A nanobody against an FeS assembly SUF system protein

A surface that mixes aliphatic side chains with charged groups and exposed backbone poses a chemical problem: a binder must cover the nonpolar patches without stripping water from polar groups that it cannot pair. A nanobody was varied against such a surface on the FeS assembly SUF system protein of Limosilactobacillus pontis, possibly a single domain of the full protein. All structures and binding effects described here were computed, and none was measured.

Target sequence: MNEVRQDGQIVDQIIKALQGVVDPELGIDLVNLGLIYGIDMTIDGTVTVTMTLTTMGCPITDVLRQMIETAIRKVNGVCRVRVDVVWEPAWTPARMSRLAKITLGYHG

Starting nanobody: QVQLQESGGGTVQPGGSLKLSCSAAPETFSRLNGVGWFRQAPGQEREFVAGIELSDGSTYYADSVKGRFTISRDNAMNAVYLQMNSVKAEDTAVYYCAASPLIPREFTEKNFYYWGQGTQVTVSS

Predicted complex (target, then binder):
Amino acid sequence: MNEVRQDGQIVDQIIKALQGVVDPELGIDLVNLGLIYGIDMTIDGTVTVTMTLTTMGCPITDVLRQMIETAIRKVNGVCRVRVDVVWEPAWTPARMSRLAKITLGYHG
Amino acid sequence: QVQLQESGGGTVQPGGSLKLSCSAAPETFSRLNGVGWFRQAPGQEREFVAGIELSDGSTYYADSVKGRFTISRDNAMNAVYLQMNSVKAEDTAVYYCAASPLIPREFTEKNFYYWGQGTQVTVSS
């Protein structure tokens, strides 16, 4: 079985990299938007990011995939990046960080 | 490295109460968005017990503990607690605190990236 429980330091580095990936329509990074559902890493250095989008059929999906791959490849120990887009559970504004909610005009 | 510190385990009589605590350094705790308690009895798979989303305070419970256990947080103490009431023999297990910097999609083991070493709870008469 190639499943590996992630080192917390590597997960922190991947999250920091994803905080540099900004949704070009909303101007907020993917972590603060609550779009990242999970991060998995295998022993061979394959990182899988499980994420969603705010609407199905988002026209910038391929651009986001490329931005994510580029950002995560810079993390030491990462060899391959996969991005899995899922639709369950559906994204809601409740998943946004407090900062993102304030920036977009949601009140907490 | 992220370190979760569990405390409060021990021996308790059936029907009794016990409070487990899970804490982390302030900088670590401020980055967490999900905390859960899991348990593993001898010869069994690890199972979910209770969880909390730190972003909005939403709580979740396994059916086997609903109405008996309460998960809560204290942001000033950088801690999450599991209040165990009306304990039963089947609650005997090693209890693990688990945490995630992401809001967990589901409260399952794969969605938690930081784990404590476990604290033993033994329910015996």
């Amino acid at each position: 079985m190639n499943e590996v429980r992630q080192d917390g330091q590597i997960v922190d580095q991947i999250i920091k990299a994803l905080q540099g990936v900004v949704d070009p329509e909303l101007g907020i990074d993917l972590v603060n938007l609550g779009l990242i559902y999970g991060i998995d890493m295998t022993i061979d250095g394959t990182v899988t990011v499980t994420m969603t989008l705010t609407t199905m059929g988002c026209p910038i999906t391929d651009v986001l995939r490329q931005m994510i791959e580029t950002a995560i490849r810079k993390v030491n120990g990462v060899c391959r990046v996969r991005v899995d887009v899922v639709w369950e559970p559906a994204w809601t504004p409740a998943r946004m960080s407090r900062l993102a909610k304030i920036t977009l005009g949601y009140h907490g | 490295q992220v370190q979760l510190q569990e405390s409060g385990g021990g021996t308790v009589q059936p029907g009794g109460s016990l409070k487990l605590s899970c804490s982390a350094a302030p900088e670590t705790f401020s980055r967490l968005n999900g905390v859960g308690w899991f348990r593993q009895a001898p010869g069994q798979e690890r199972e979910f017990v209770a969880g909390i989303e730190l972003s909005d305070g939403s709580t979740y419970y396994a059916d086997s503990v609903k109405g008996r256990f309460t998960i809560s947080r204290d942001n000033a103490m950088n801690a999450v607690y599991l209040q165990m009431n009306s304990v039963k023999a089947e609650d005997t297990a090693v209890y693990y605190c688990a945490a995630s910097p992401l809001i967990p999609r589901e409260f399952t083991e794969k969605n938690f990236y930081y784990w404590g070493q476990g604290t033993q709870v033994t329910v015996s008469s």

Residues are numbered sequentially along each chain, without an antibody numbering scheme. The starting model bound mainly through CDR3, where Pro101 lay against target Ile15, Leu102 against target Ile15, Ile36, Gly38 and Ile39, and Arg105 against target Tyr37, Val86 and Pro89. Each step introduced substitutions into the template, the best design up to that point, and was compared with it.

After Tyr113Ala+Tyr114Asn in CDR3, the predicted affinity was about the same. Tyr113 had packed against target Gln6, Val11 and Ile39 and hydrogen-bonded to the Ile39 backbone, while Tyr114 had covered target Gly8 and hydrogen-bonded to Asp12. The smaller replacements reached only target Asp12. The binder shifted, however, bringing its Ser30 and Arg31 to target Leu99 and its Ser55 to target Arg95, which may have offset the losses. The template was unchanged.

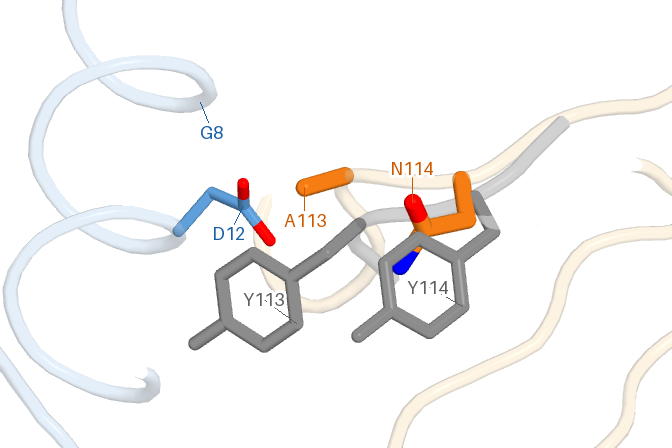
Tyr113Ala+Tyr114Asn near target Gly8 and Asp12, with the old binder laid onto the new pose, old side chains gray, new ones orange and target residues blue. In every panel, a dashed line is a polar contact in that particular model; the text follows the consensus of the predictions, so the two can differ.

Swapping in Arg31Asn+Pro101Leu in step 2 gave a weaker predicted binder. Arg31, in CDR1, had made no stable contact, whereas Pro101 had rested on target Ile15. The variant could not be placed reliably. Losing the proline may have loosened CDR3, but the two effects were not separable, and neither substitution was kept.

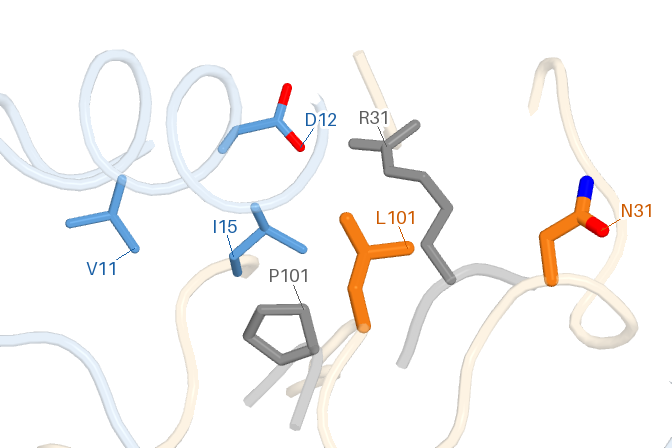
Pro101Leu+Arg31Asn with target Val11, Asp12 and Ile15.

Under the Asn111Phe+Tyr114Phe variant of step 3, the modelled interaction was strongly favoured. Asn111, in CDR3, had held no lasting contact, and Phe111 packed on target Gly38. Phe114 stayed against target Gly8 and traded the hydrogen bond to Asp12 for packing. Burying a hydroxyl costs hydration, so that bond may have been worth little, although the step did not isolate either ring. Both substitutions entered the template, in which Arg31 formed a salt bridge with target Asp12 while lying near the like-charged Lys16.

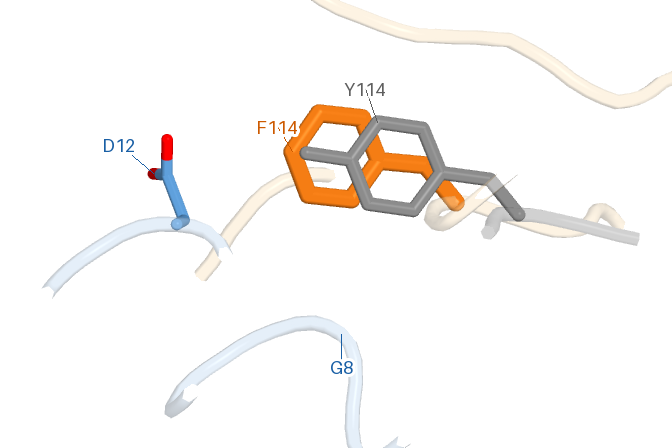
Tyr114Phe beside target Gly8 and Asp12.

After Ile103Ala+Phe114Tyr in step 4, the computed affinity was lower. Ile103, in CDR3, had packed on target Arg95, and Ala103 instead hydrogen-bonded to it through the backbone. Tyr114 regained its bond to target Asp12 but no longer covered Gly8. The pose moved, bringing binder Asn33 to target Ser97 and binder Ser55 to target Ala94 and Lys101, and breaking the Arg31 salt bridge. The added hydrogen bonds apparently did not repay these changes, and the template stood.

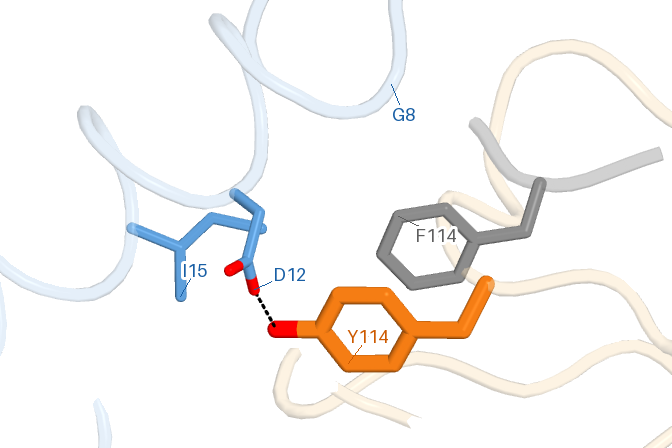
Phe114Tyr with target Gly8, Asp12 and Ile15.

With Arg105Ser+Lys110Leu swapped into CDR3 in step 5, the nanobody ended up a much weaker predicted binder. Arg105 had lain across target Tyr37 and Pro89 and hydrogen-bonded to the Glu88 backbone, while Lys110 had only grazed target Gln6 and Asp40. No dependable pose emerged. Serine was probably too short to replace the arginine, and removing a positive charge near target Asp40 may have added to the loss. The pair was discarded.

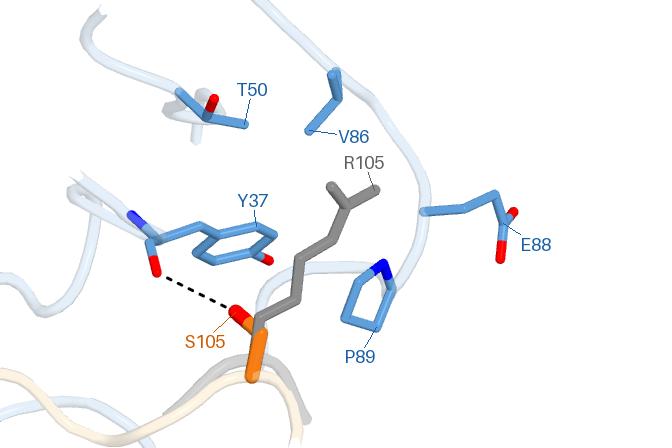
Arg105Ser with target Tyr37, Thr50, Val86, Glu88 and Pro89.

Under Ser30Ile in step 6, the predicted interaction was essentially unaffected. Ser30, in CDR1, had no persistent partner, and Ile30 merely brushed target Arg98 and Leu99. Binder Arg73 also came near target Arg98, a pairing of like charges. Such glancing nonpolar contact seemed to offer little in this pose, and the substitution was not adopted.

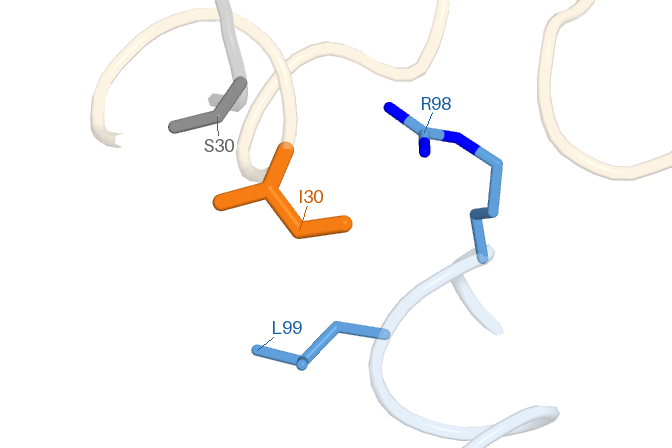
Ser30Ile near target Arg98 and Leu99.

After Arg31Gly+Ile103Arg+Tyr113Phe in step 7, the expected affinity was much lower. The substitutions removed the side chain that paired with target Asp12, put a positive charge where Ile103 had met target Arg95, and deleted the hydroxyl of a tyrosine that had hydrogen-bonded to the target Ile39 backbone. Charge repulsion was one plausible cause, but without a credible pose the contributions remained unresolved. The template was retained.

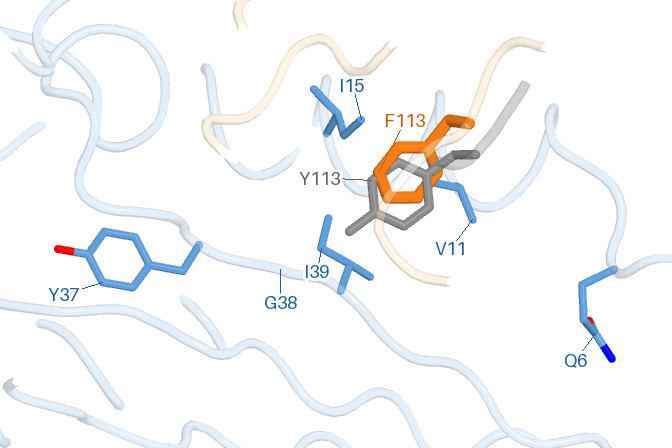
Tyr113Phe with target Gln6, Val11, Ile15, Tyr37, Gly38 and Ile39.

Swapping in Ile103Gly+Arg105Ile+Phe114Tyr in step 8 weakened predicted binding. Gly103 exchanged packing on target Arg95 for a backbone hydrogen bond. Ile105 still touched target Tyr37 and Pro89 but could not donate a side-chain bond to the Glu88 backbone, and Tyr114 again bonded to target Asp12 while leaving Gly8. Binder Leu102 gained packing on target Ile39, evidently too little to compensate. The variant was dropped, and like step 4 it hinted that phenylalanine suited position 114 better.

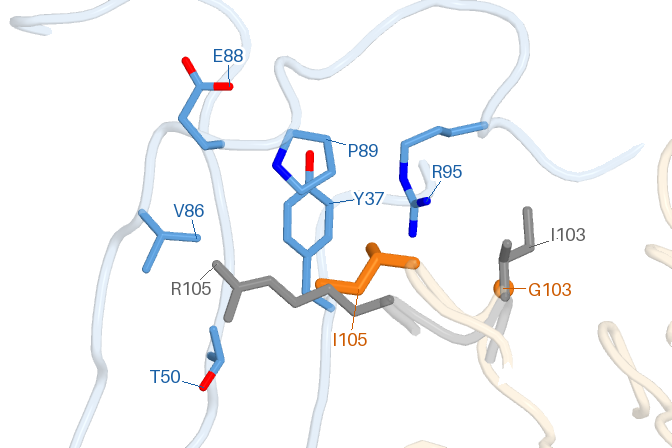
Arg105Ile+Ile103Gly with target Tyr37, Val86, Glu88, Pro89 and Arg95.

Under the Arg31Ser+Phe111Met variant of step 9, the computed interaction was strongly disfavoured. Serine could not reproduce the salt bridge to target Asp12, and a flexible methionine replaced the ring that had rested on target Gly38. The binder's position became uncertain, so neither loss could be singled out, and the template stayed in place.

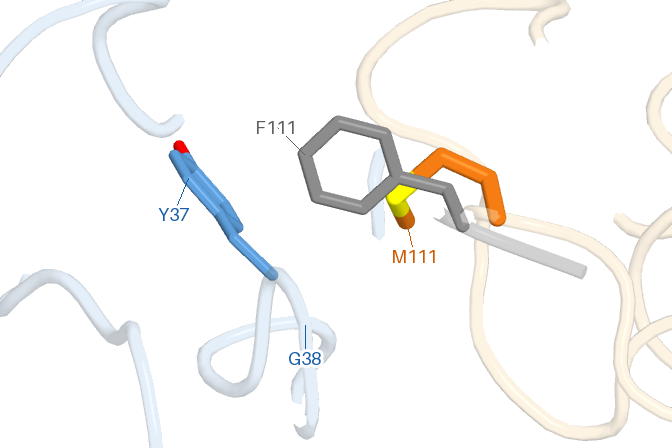
Phe111Met beside target Tyr37 and Gly38.

After Ser30Ile+Asn33Leu+Ile103Ala in step 10, the predicted affinity was higher. The pose shifted and CDR1 settled against the target, where residues 30 and 33 had previously lacked stable contacts. Ile30 packed on target Arg98 and Leu99 and formed backbone-to-backbone hydrogen bonds with them, and Leu33 packed on target Ser97. Binder Arg31 left target Asp12 and Lys16 for Leu99, while binder Ser55 engaged target Arg95 and Lys101. Ala103, unlike the isoleucine packed on Arg95, only skimmed target Ile36, Tyr37 and Arg95.

Ser30Ile had been neutral alone, and Ile103Ala had been part of a weaker variant, so the gain presumably came from Leu33 or from the combination. A smaller residue at 103 may have allowed the shift that let the nonpolar CDR1 residues seat. All three were carried forward.

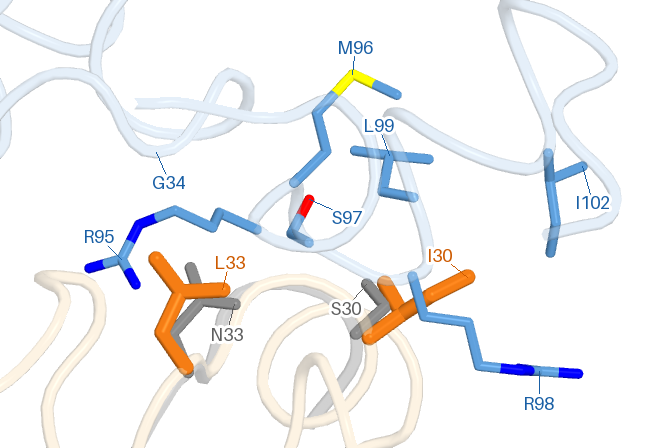
Ser30Ile+Asn33Leu with target Arg95, Ser97, Arg98 and Leu99, the old binder laid onto the new pose.

With Glu53Asp swapped in at step 11, the nanobody was predicted to bind much like the template. This CDR2 residue made no sustained contact in either form, so shortening it while preserving its charge had little to disturb. Glu53 was kept.

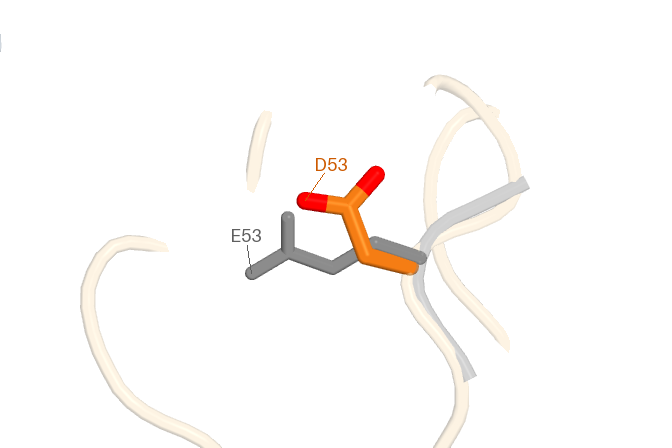
Glu53Asp, with no target residue close enough to be drawn.

Under Ile30Gly+Pro101Gly+Tyr113Pro in step 12, the modelled interaction was heavily disfavoured. Ile30 had packed on target Arg98 and Leu99, Pro101 on target Ile15, and Tyr113 on target Val11 and Ile15. No reliable complex was obtained. The variant removed nonpolar surface from both CDR1 and CDR3, and the glycines and new proline probably altered the loop backbones too. It was set aside.

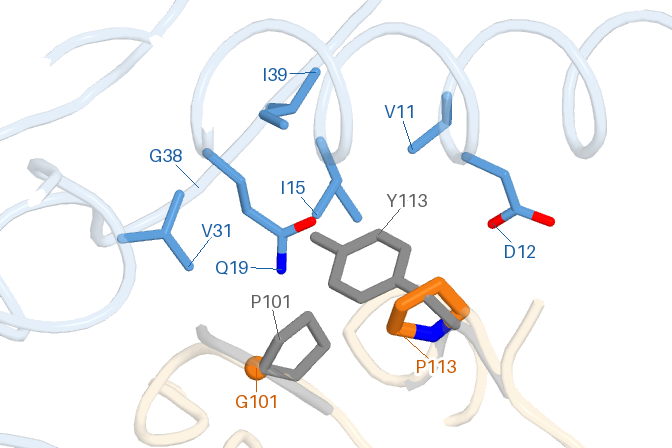
Tyr113Pro+Pro101Gly laid onto the earlier pose, with target Val11, Asp12, Ile15, Val31 and Ile39.

After Ile30Asn+Arg31Gln+Ala103Trp in step 13, the computed affinity fell. Asn30 preserved the backbone bonds and the packing on target Arg98 but lost the packing on Leu99. Gln31 remained on target Leu99 and added a hydrogen bond to target Asn32. Trp103 pressed on target Tyr37, Pro89 and Arg95, and binder Arg105 lost its bond to the target Glu88 backbone. The indole may have crowded that arginine, and a polar residue at 30 may have been a poor match for the target leucine. The template was unchanged.

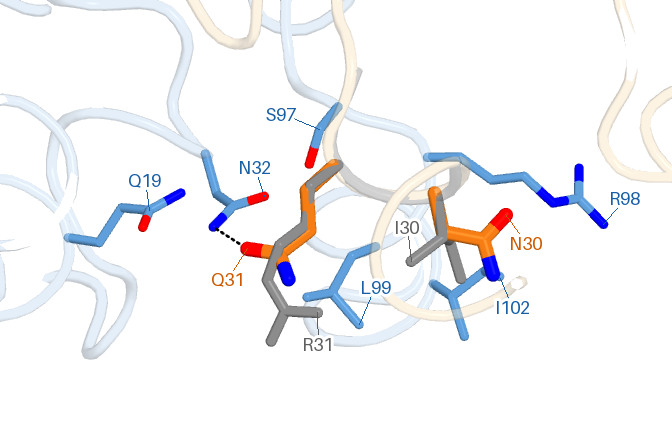
Ile30Asn+Arg31Gln with target Asn32, Ser97, Arg98 and Leu99.

Swapping in Phe111Asn in step 14 produced a stronger predicted binder. In the shifted pose Phe111 had only grazed target Tyr37. The restored asparagine made no stable contact, while binder Arg105 gained packing on target Pro89. A ring with so little to cover may have been worse than a small, readily hydrated residue. This reversion became the template, and suggested that Tyr114Phe mattered more in step 3, although the pose had differed then.

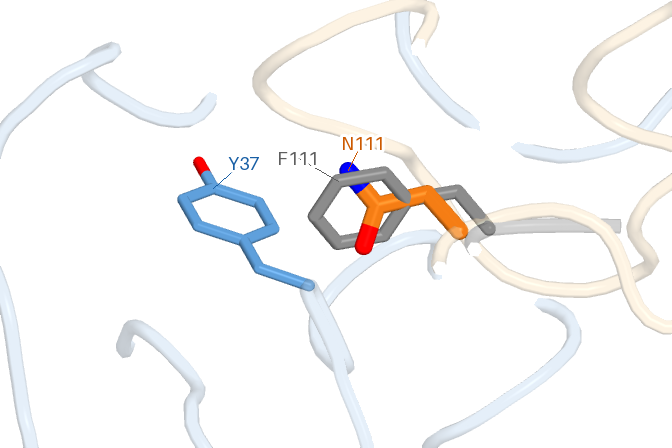
Phe111Asn near target Tyr37.

Under the Leu33Asn+Arg105Ile+Glu106Arg variant of step 15, the predicted interaction was markedly disfavoured. Asn33 still lay on target Ser97 and Ile105 on target Tyr37 and Pro89, and CDR3 position 106 had no steady partner before or after. The contacts therefore did not explain the size of the loss. The variant was not carried forward.

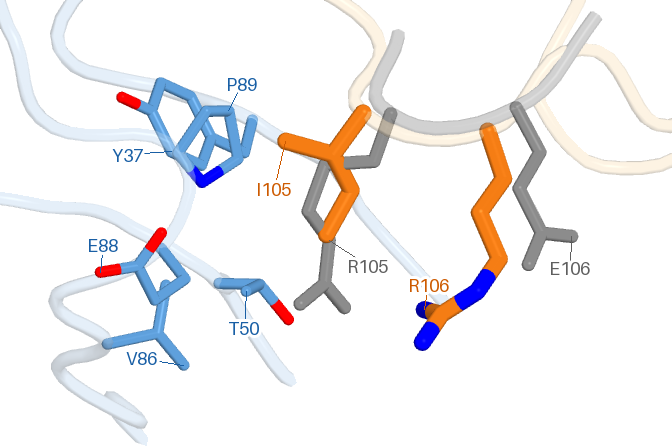
Arg105Ile+Glu106Arg with target Tyr37, Thr50, Val86, Glu88 and Pro89.

After Arg31Tyr+Leu102Glu+Phe114Pro in step 16, the expected affinity was far lower. Arg31 had packed on target Leu99, Phe114 had lightly touched target Asp12, and Leu102 had sat among target Val31, Ile36, Gly38 and Ile39. The variant had no well-defined pose. Forcing a carboxylate into that nonpolar patch was the likeliest cause, though it was not tested alone, and the template was retained.

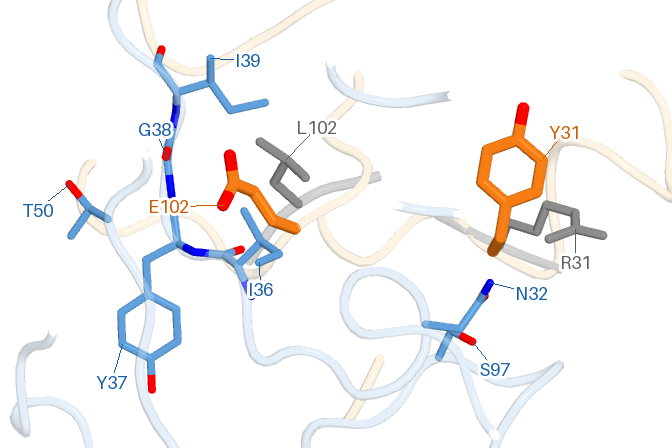
Arg31Tyr+Leu102Glu laid onto the earlier pose, with target Asn32, Ile36, Gly38, Ile39 and Ser97.

The best design was that of step 14, which carried Ser30Ile+Asn33Leu+Ile103Ala+Tyr114Phe. It was predicted to bind far better than the starting nanobody, with a confidently modelled interface.

Final nanobody: QVQLQESGGGTVQPGGSLKLSCSAAPETFIRLLGVGWFRQAPGQEREFVAGIELSDGSTYYADSVKGRFTISRDNAMNAVYLQMNSVKAEDTAVYYCAASPLAPREFTEKNFYFWGQGTQVTVSS

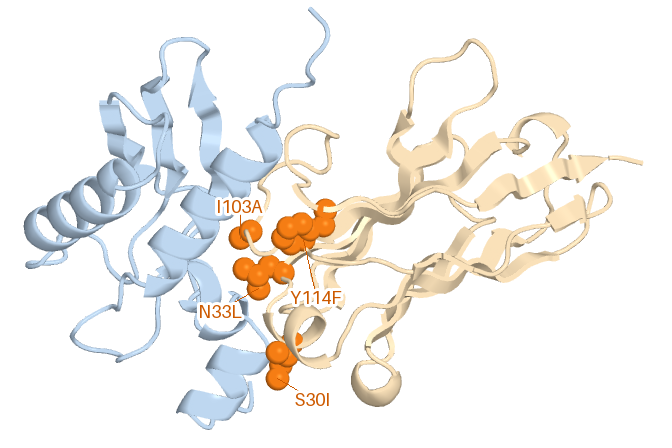
The whole final complex, with the target pale blue, the binder pale orange and the side chains that differ from the start as orange spheres.

The predictions favoured a binder that covered two regions of this target. In CDR3, Leu102 supplied an aliphatic side chain for target Val31, Ile36, Gly38 and Ile39, while Pro101 and Tyr113 covered target Ile15, the tyrosine also reaching Val11. A small Ala103 lay on target Tyr37 and bonded to the Ile36 backbone, the long Arg105 spanned target Tyr37 and Pro89, and Lys110 formed a salt bridge with target Asp40. In CDR1, nonpolar Ile30 and Leu33, together with Arg31, covered target Ser97 to Leu99, supported by binder Ser55 at target Arg95 and Lys101 and binder Asn75 at target Arg98. Phenylalanine appeared preferable to tyrosine at 114, despite its light final contact.

The predictions argued against a negative charge at 102, a bulky or positive residue at 103 and, in the final pose, phenylalanine at 111. Every variant that replaced Arg31, Pro101 or Arg105 also fared worse. Apart from the result at 111, these cautions came from combined substitutions and remained inferences.